Q: The target is a DUF3081 domain-containing protein from Colwelliaceae: MSTINISHYLYVFNHLLDKGVNREGKRHCGELSVWHDMDGYTCYIGYKDLTMSLYFHNRFAYDYQDESTLKAFMLLIDNTFKKLSVR

The starting antibody Fv, numbered sequentially along each chain: VH: QVQLQQPGAELVKPGASVKLSCKASGYGGPINFMHWVKQRPGRGLEWIGRIDLTTEEAAYNEKFKSKATLQVDKPSSTAYMQLSSLTSEDSAVYYCARQVIGLTPAETYWGQGTTLTVSS VL: QAVVTQESALTTSPGETVTLTCRSSTGAVTESNHANWVQEKPDHLFTGLIGGTSSRNPGVPARFSGSLIGDKAALTITGGQTEDEAIYFCALSYNGHPVFGGGTKLTVL

The two are predicted to dock like this:
């Protein structure tokens, strides 16, 4: 899948930044972690050895080793968003 | 609309401490910083520090690390800056400035400022 | 610490285009400096104009635009108006540490 809905990723990011457990400057919930740079213009979501960078103006990048990790990450984000938005 | 409410003036004695407030209201993006800025006549604007309104983590200008302490009360959406060991050099207008960074755009909103007078 | 430099004063006329600049002592200004522009009017009235180099705050008139020009950040007022007479500050961020320029007094005659 070559397209993503960045707003879903930011929604999950915001929830985890607020509710995640702080460990070493990152907020953790399950296998997900979130943090941002000192300026706040780059947001990060971590999953195992994958790091997603969210840049504003609908730009993003992944850093990962295995495609299976990326696919699992995308599914986990999608499922997490669905759980959070059902309320 | 993001809005910020600061008290207009504070009068304090040298050696005391003061806690300046900045109440935020309105909708913002996932990244919300509250910056604090000092203005003295003829001396321009000085950045004191900022606090992340979500994580409550603060970063400071080294010049102000021993002078200022930043806090936020998340339930009331109120940021605080405590200034310690006040001297006449601390007499200034202090602004809070909310930086909201979302999908787009990057926005800043300024309070009306609090005039602090440190008078013997 | 970095020094951020702005023109001390500029004069323009209604309908004219004027460009204010913001220079860094450390080198060329880039997008990573997240240039920020704020307008100060009498009685300490500060209005945020531009953040992240070019993003206009909601409600800010379209005549205000932010950009990078050469090695500097720039605020351009296209078709300036008498109410644009104000002091304009820029700030450049250095890894999360913003540094303010000295401000430009814009006179509209």
């Amino acid at each position: 899948m070559s397209t993503i809905n960045i707003s879903h990723y930011l929604y999950v990011f915001n929830h985890l930044l607020d509710k995640g457990v702080n460990r070493e400057g990152k907020r953790h919930c399950g296998e997900l972690s979130v943090w941002h740079d000192m300026d706040g213009y780059t947001c990060y979501i971590g999953y195992k050895d994958l790091t997603m960078s969210l840049y504003f103006h609908n730009r993003f990048a992944y850093d990962y080793q295995d495609e299976s990790t990326l696919k699992a990450f995308m599914l986990l984000i999608d499922n997490t968003f669905k759980k959070l938005s059902v309320r | 609309q993001v809005q910020l409410q600061q008290p207009g003036a504070e009068l304090v004695k040298p050696g005391a401490s003061v806690k300046l407030s900045c109440k935020a209201s309105g909708y913002g993006g996932p990244i919300n910083f509250m910056h604090w800025v000092k203005q003295r006549p003829g001396r321009g604007l000085e950045w004191i520090g900022r606090i992340d309104l979500t994580t409550e983590e603060a970063a400071y200008n080294e010049k102000f690390k021993s002078k200022a302490t930043l806090q936020v009360d998340k339930p009331s959406s109120t940021a605080y800056m405590q200034l310690s060991s006040l001297t006449s050099e601390d007499s200034a207008v202090y602004y809070c400035a909310r930086q909201v960074i979302g999908l787009t755009p990057a926005e800043t909103y300024w309070g009306q400022g609090t005039t602090l007078t440190v008078s013997s | 610490q970095a020094v951020v430099t702005q023109e001390s004063a500029l004069t323009t006329s209604p309908g004219e285009t004027v460009t204010l600049t913001c220079r860094s002592s450390t080198g060329a200004v880039t997008e990573s400096n997240h240039a920020n522009w704020v307008q100060e009017k009498p009685d300490h009235l500060f209005t945020g104009l531009i953040g992240g180099t070019s993003s206009r705050n909601p409600g800010v008139p379209a005549r205000f635009s932010g950009s990078l020009i050469g090695d500097k950040a720039a605020l351009t007022i296209t078709g300036g108006q008498t109410e644009d007479e104000a002091i304009y500050f820029c700030a450049l961020s250095y890894n999360g540490h913003p540094v303010f320029g000295g401000g430009t007094k814009l006179t509209v005659l």

A: Every structure and binding effect described here is computed rather than measured.

Q: The first step is heavy T54F, in CDR-H2, where threonine rests against target L17 and D18. Is predicted binding stronger or weaker?

A: Much weaker in the model. Phenylalanine only grazes target N14, L17 and R27, and heavy I101 loses target F56. The ring is probably too bulky beside this helix. The starting design remains the parent, meaning the best so far.

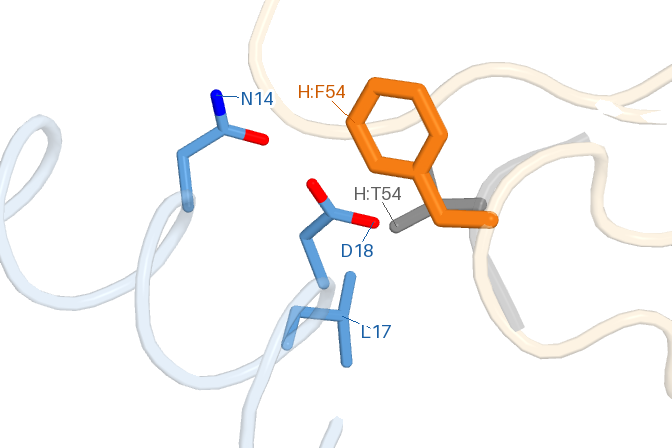
Heavy T54F beside target N14, L17 and D18, with the old side chain gray, the new one orange and target residues blue. Each close-up shows one of several predicted models, with close polar atoms joined by dashes; a bond that most other predictions lack is treated as absent in the text.

Q: Heavy F33, in CDR-H1, lies against target H36, D39 and G40. Would F33Y hurt the predicted grip?

A: Yes, it is expected to weaken greatly. Tyrosine hydrogen-bonds to the target M38 backbone but gives up the packing, suggesting that the hydroxyl displaces the ring.

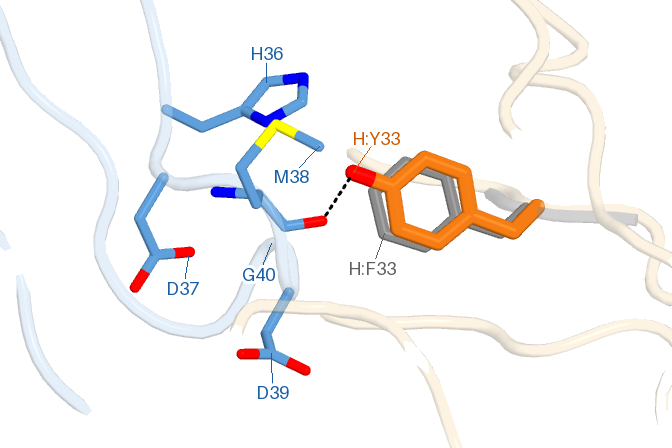
Heavy F33Y with target H36 through G40.

Q: Light G51, a framework residue, brushes target Y41. Is modelled binding preserved, improved or reduced by G51R?

A: Modelled binding is reduced. Arginine meets target Y41 and F56, but heavy F33, D52 and T54 lose target D39, H36 and L17, respectively. Accommodating it may shift the whole interface.

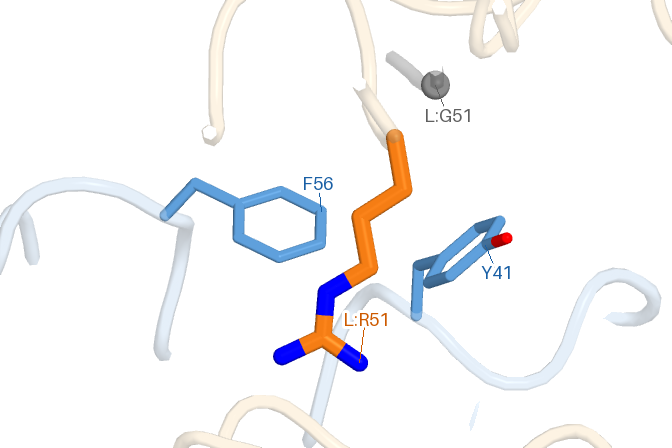
Light G51R with target Y41 and F56.

Q: Heavy L103, in CDR-H3, touches target I6 and L10 and shares a backbone hydrogen bond with H57. Does L103R gain or lose predicted affinity?

A: It loses predicted affinity. Arginine merely skims target F56 and H57, without the backbone bond. Heavy P105 gains target F56, while heavy P30 loses target N14. A charge probably suits leucine's hydrophobic patch poorly.

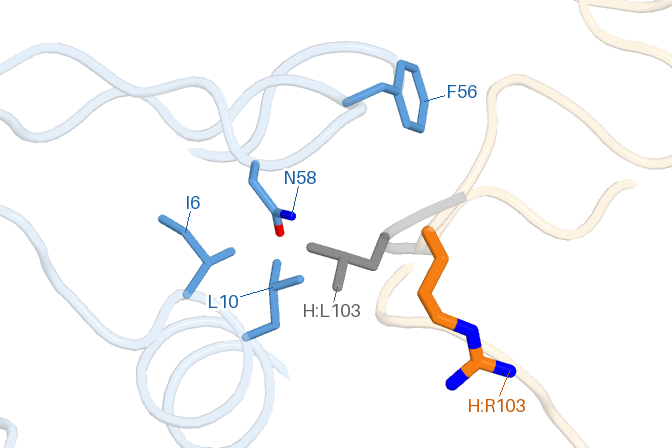
Heavy L103R with target I6, L10, F56 and N58.

Q: Heavy R50, in CDR-H2, hydrogen-bonds to the target M38 backbone. Should R50L bind more strongly or more weakly?

A: Far more weakly, by prediction. Leucine makes no lasting contact, presumably lacking both arginine's reach and its hydrogen-bond donors.

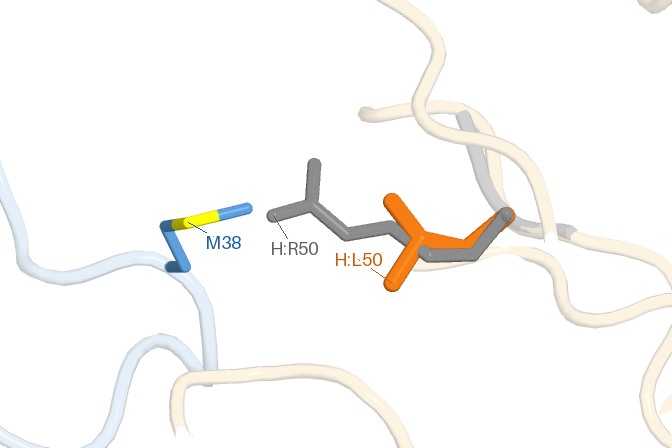
Heavy R50L with target M38.

Q: Heavy P30, in CDR-H1, sits against target N14. Would P30F loosen the modelled hold?

A: Yes, modelled binding weakens. Phenylalanine keeps target N14 and adds L10, so the contacts alone don't explain the loss. The rigid ring may fit awkwardly.

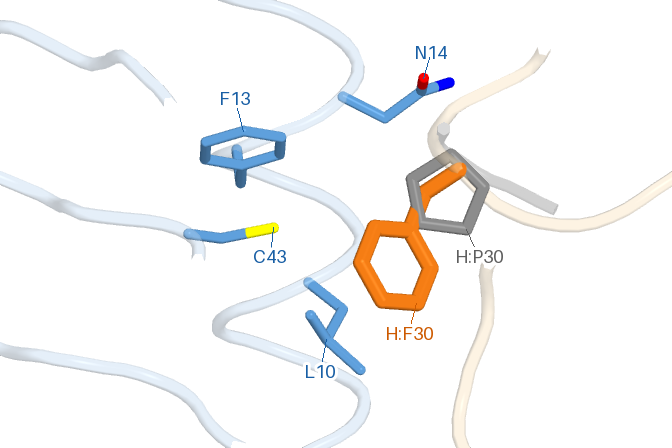
Heavy P30F with target L10, F13, N14 and C43.

Q: What happens to predicted binding with heavy F33G, which removes the ring from target H36, D39 and G40?

A: Predicted binding falls sharply. Glycine makes no stable contact, heavy D52 loses its bond to target H36, and heavy T54 leaves target L17. The ring seems to support neighboring contacts too.

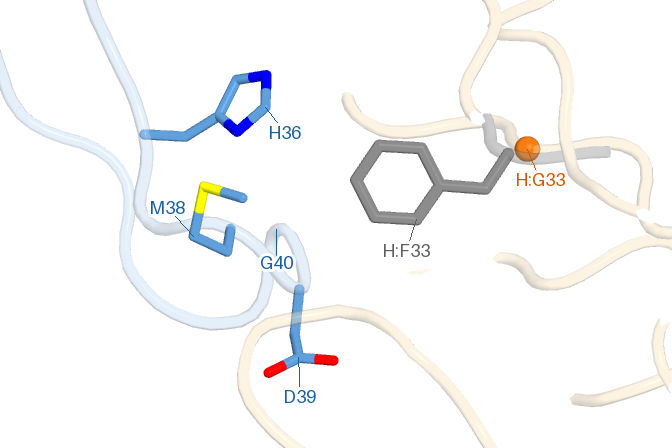
Heavy F33G with target H36, M38, D39 and G40.

Q: The backbone of light G96, in CDR-L3, hydrogen-bonds to target D39. Is G96R expected to gain or lose affinity?

A: It is expected to lose a great deal. The modelled complex is too uncertain to assign contacts, though there may simply be no room for a side chain.

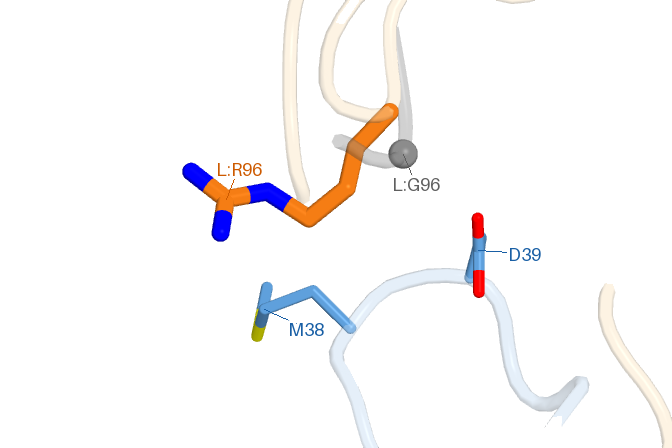
Light G96R with target M38 and D39.

Q: Heavy L103K replaces the leucine contacting target I6, L10 and H57. Stronger or weaker in the model?

A: Modelled binding is weaker. Lysine keeps the backbone bond to target H57 but trades I6 and L10 for S7, while heavy P105 gains target F56. Both charged replacements abandon the hydrophobic patch, the likely cost.

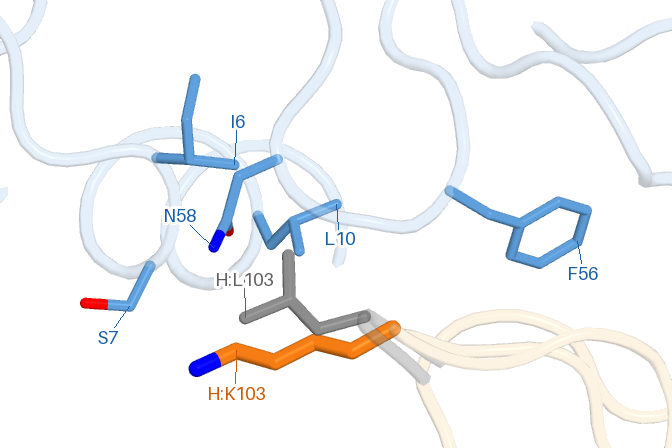
Heavy L103K with target I6, S7, L10, F56 and N58.

Q: Heavy I101, in CDR-H3, nestles against target G40, Y41 and F56. Would I101V harm predicted binding?

A: Yes, predicted binding weakens. Valine keeps target G40 and Y41 but misses F56, and heavy P30 loses target N14. Being one carbon smaller, valine probably fills the space less well.

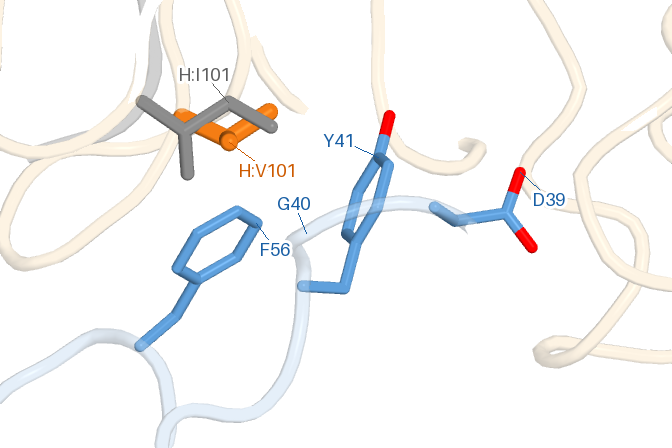
Heavy I101V with target D39, G40, Y41 and F56.

Q: Heavy P105, in CDR-H3, has no persistent target contact. Does P105I preserve, improve or reduce computed binding?

A: Computed binding improves, and this becomes the parent. Isoleucine only brushes target F56, which heavy I101 loses, but heavy L103 gains a backbone hydrogen bond with target N58. Removing proline may free the loop to pair with that strand.

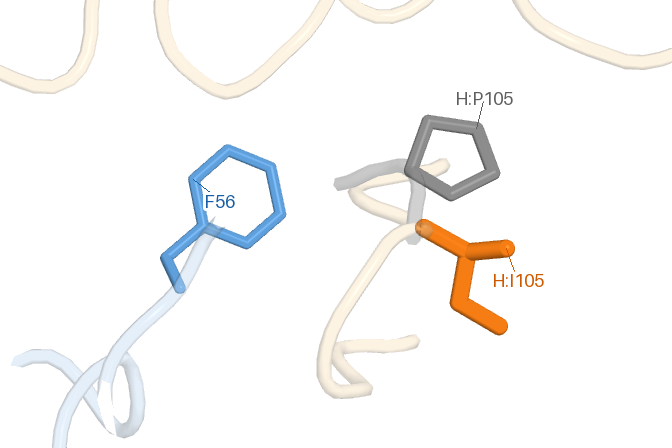
Heavy P105I with target F56.

Q: Heavy F33N puts an amide where the ring meets target H36, D39 and G40. Is predicted affinity gained or lost?

A: Predicted affinity is lost. Asparagine just grazes target D39, heavy D52 loses its bond to target H36, and heavy T55 loses its backbone bond to target R27. Together, the substitutions here suggest a need for phenylalanine's particular size and nonpolar surface.

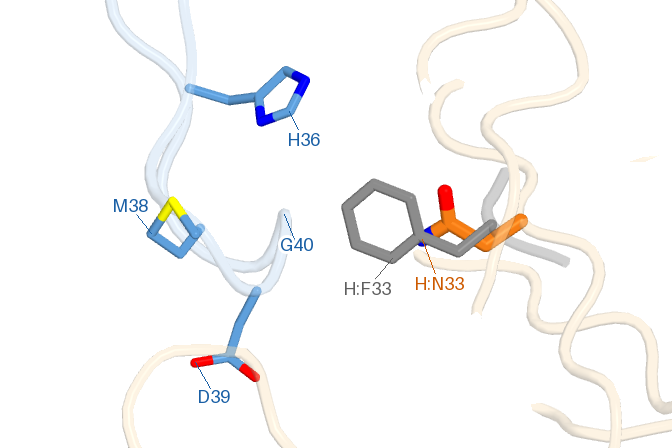
Heavy F33N with target H36, M38, D39 and G40.

Q: Heavy T104, in CDR-H3, lightly touches target F56 and N58. Is T104Y predicted to bind more or less tightly?

A: Neither; predicted binding is about equal, so the parent stays. Tyrosine lies against target N58 and hydrogen-bonds to it, while heavy P30 trades target L10 for F13. The new bond may only replace one with water.

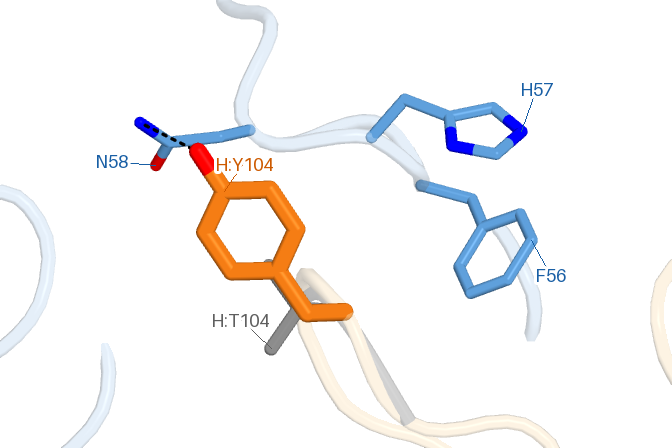
Heavy T104Y with target F56, H57 and N58.

Q: In this parent, heavy P30 contacts target L10 and N14. Would P30L hurt the modelled grip?

A: No, modelled binding improves, and P30L joins P105I in the parent. Leucine touches target L10, F13 and C43, although heavy L103 loses target I6. It seems to enter a hydrophobic recess that phenylalanine, tried in the earlier parent, did not.

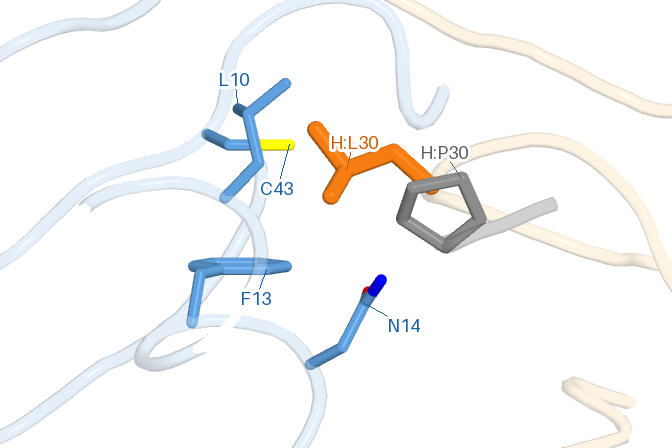
Heavy P30L with target L10, F13, N14 and C43.

Q: Heavy T104 now rests on target N58. How does predicted binding respond to T104D?

A: Predicted binding is preserved, and the parent is unchanged. Aspartate only skims target F56, H57 and N58. Tolerance of both a ring and a charge suggests this side chain contributes little.

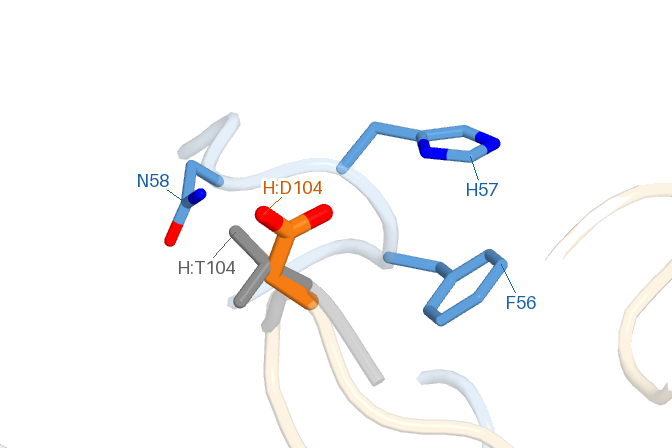
Heavy T104D with target F56, H57 and N58.

Q: Heavy T55, in CDR-H2, leans on target L17 and R27, with a backbone hydrogen bond to R27. Does T55D gain or lose computed affinity?

A: It loses computed affinity. Aspartate keeps target L17 and the backbone bond, but neither packs against R27 nor forms a salt bridge. Heavy E57 gains a hydrogen bond to target N22, and light N95 loses target M38. Threonine's shape may matter more than charge complementarity.

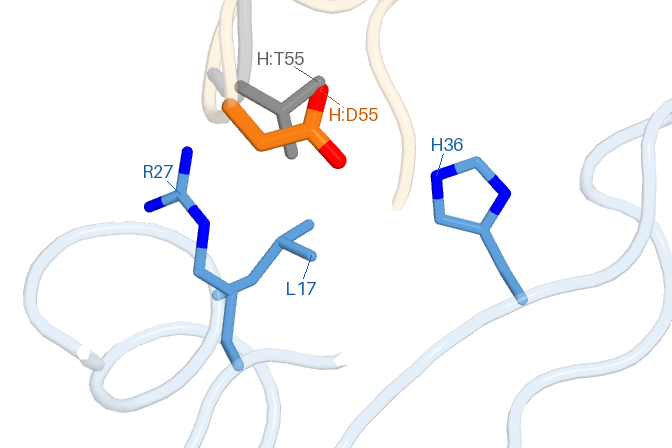
Heavy T55D with target L17, R27 and H36.

Q: Light G96V replaces the glycine whose backbone bonds to target D39. Is the prediction stronger or weaker binding?

A: The prediction is much weaker binding. Valine touches target M38, and light H34 gains a hydrogen bond to target D39. However, light 96 and S93 lose their bonds to D39, light G52 its bond to target Y41, and light N95 its contact with M38. A side chain here probably crowds the target loop.

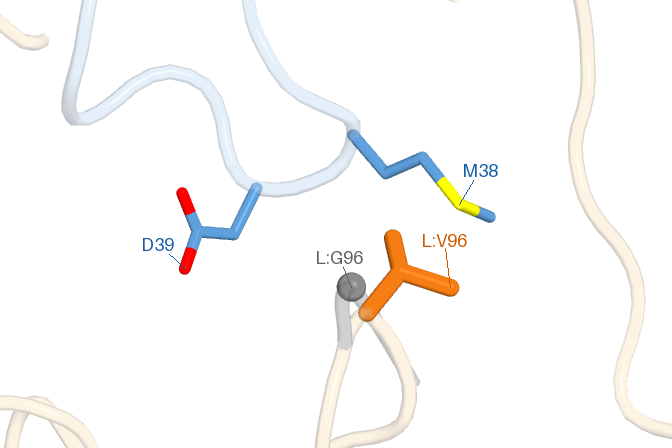
Light G96V with target M38 and D39.

Q: Light S54, in CDR-L2, brushes target H57. Would S54E weaken the predicted hold?

A: No, predicted binding holds steady, so the parent stays. Glutamate hydrogen-bonds to target H57, and heavy E57 gains a salt bridge with target R27. Competition with water may offset both gains.

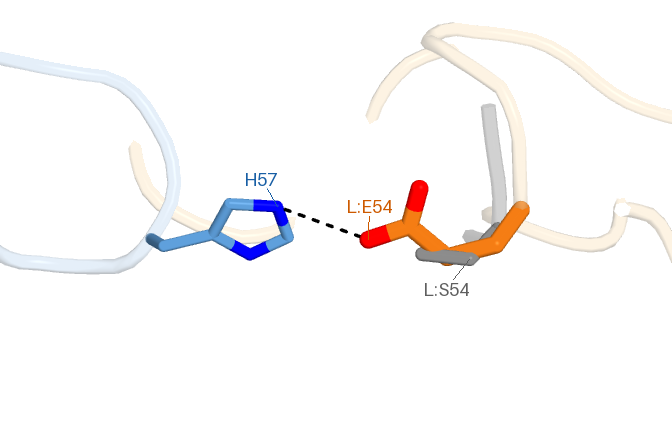
Light S54E with target H57.

Q: Which design is best overall?

A: The one carrying heavy P30L and P105I, predicted to bind far better than the start, with a confidently modelled interface: VH: QVQLQQPGAELVKPGASVKLSCKASGYGGLINFMHWVKQRPGRGLEWIGRIDLTTEEAAYNEKFKSKATLQVDKPSSTAYMQLSSLTSEDSAVYYCARQVIGLTIAETYWGQGTTLTVSS VL: QAVVTQESALTTSPGETVTLTCRSSTGAVTESNHANWVQEKPDHLFTGLIGGTSSRNPGVPARFSGSLIGDKAALTITGGQTEDEAIYFCALSYNGHPVFGGGTKLTVL

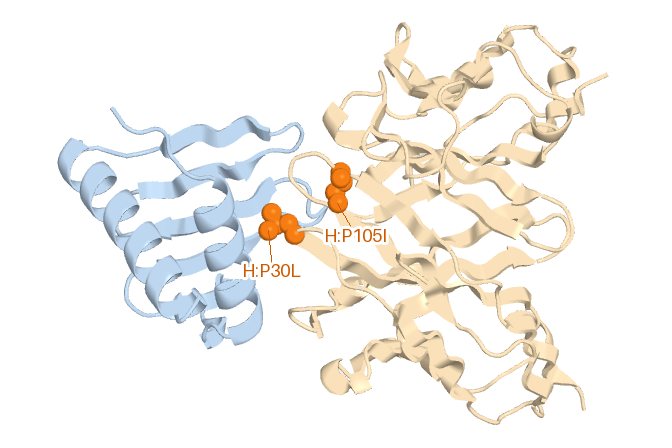
The final complex, with the target pale blue, the binder pale orange and side chains differing from the start as orange spheres.

Q: What does this target want from a binder?

A: The predictions favor a close fit around the target's M38 to Y41 loop: phenylalanine at heavy 33, arginine at heavy 50, isoleucine at heavy 101 and glycine at light 96, with light S93 and G52 supplying hydrogen bonds. Target L10, F13, C43 and L54 appear to suit leucines at heavy 30 and 103. Isoleucine at heavy 105 is preferred to proline, perhaps by permitting backbone pairing with target N58, and compact threonines at heavy 54 and 55 fit beside target L17.

They disfavor rings at heavy 30 and 54, positive charge at heavy 103, aspartate at heavy 55, and the larger residues tried at light 51 and 96. Heavy 104 and light 54 tolerate change, but extra hydrogen bonds there bring no predicted benefit.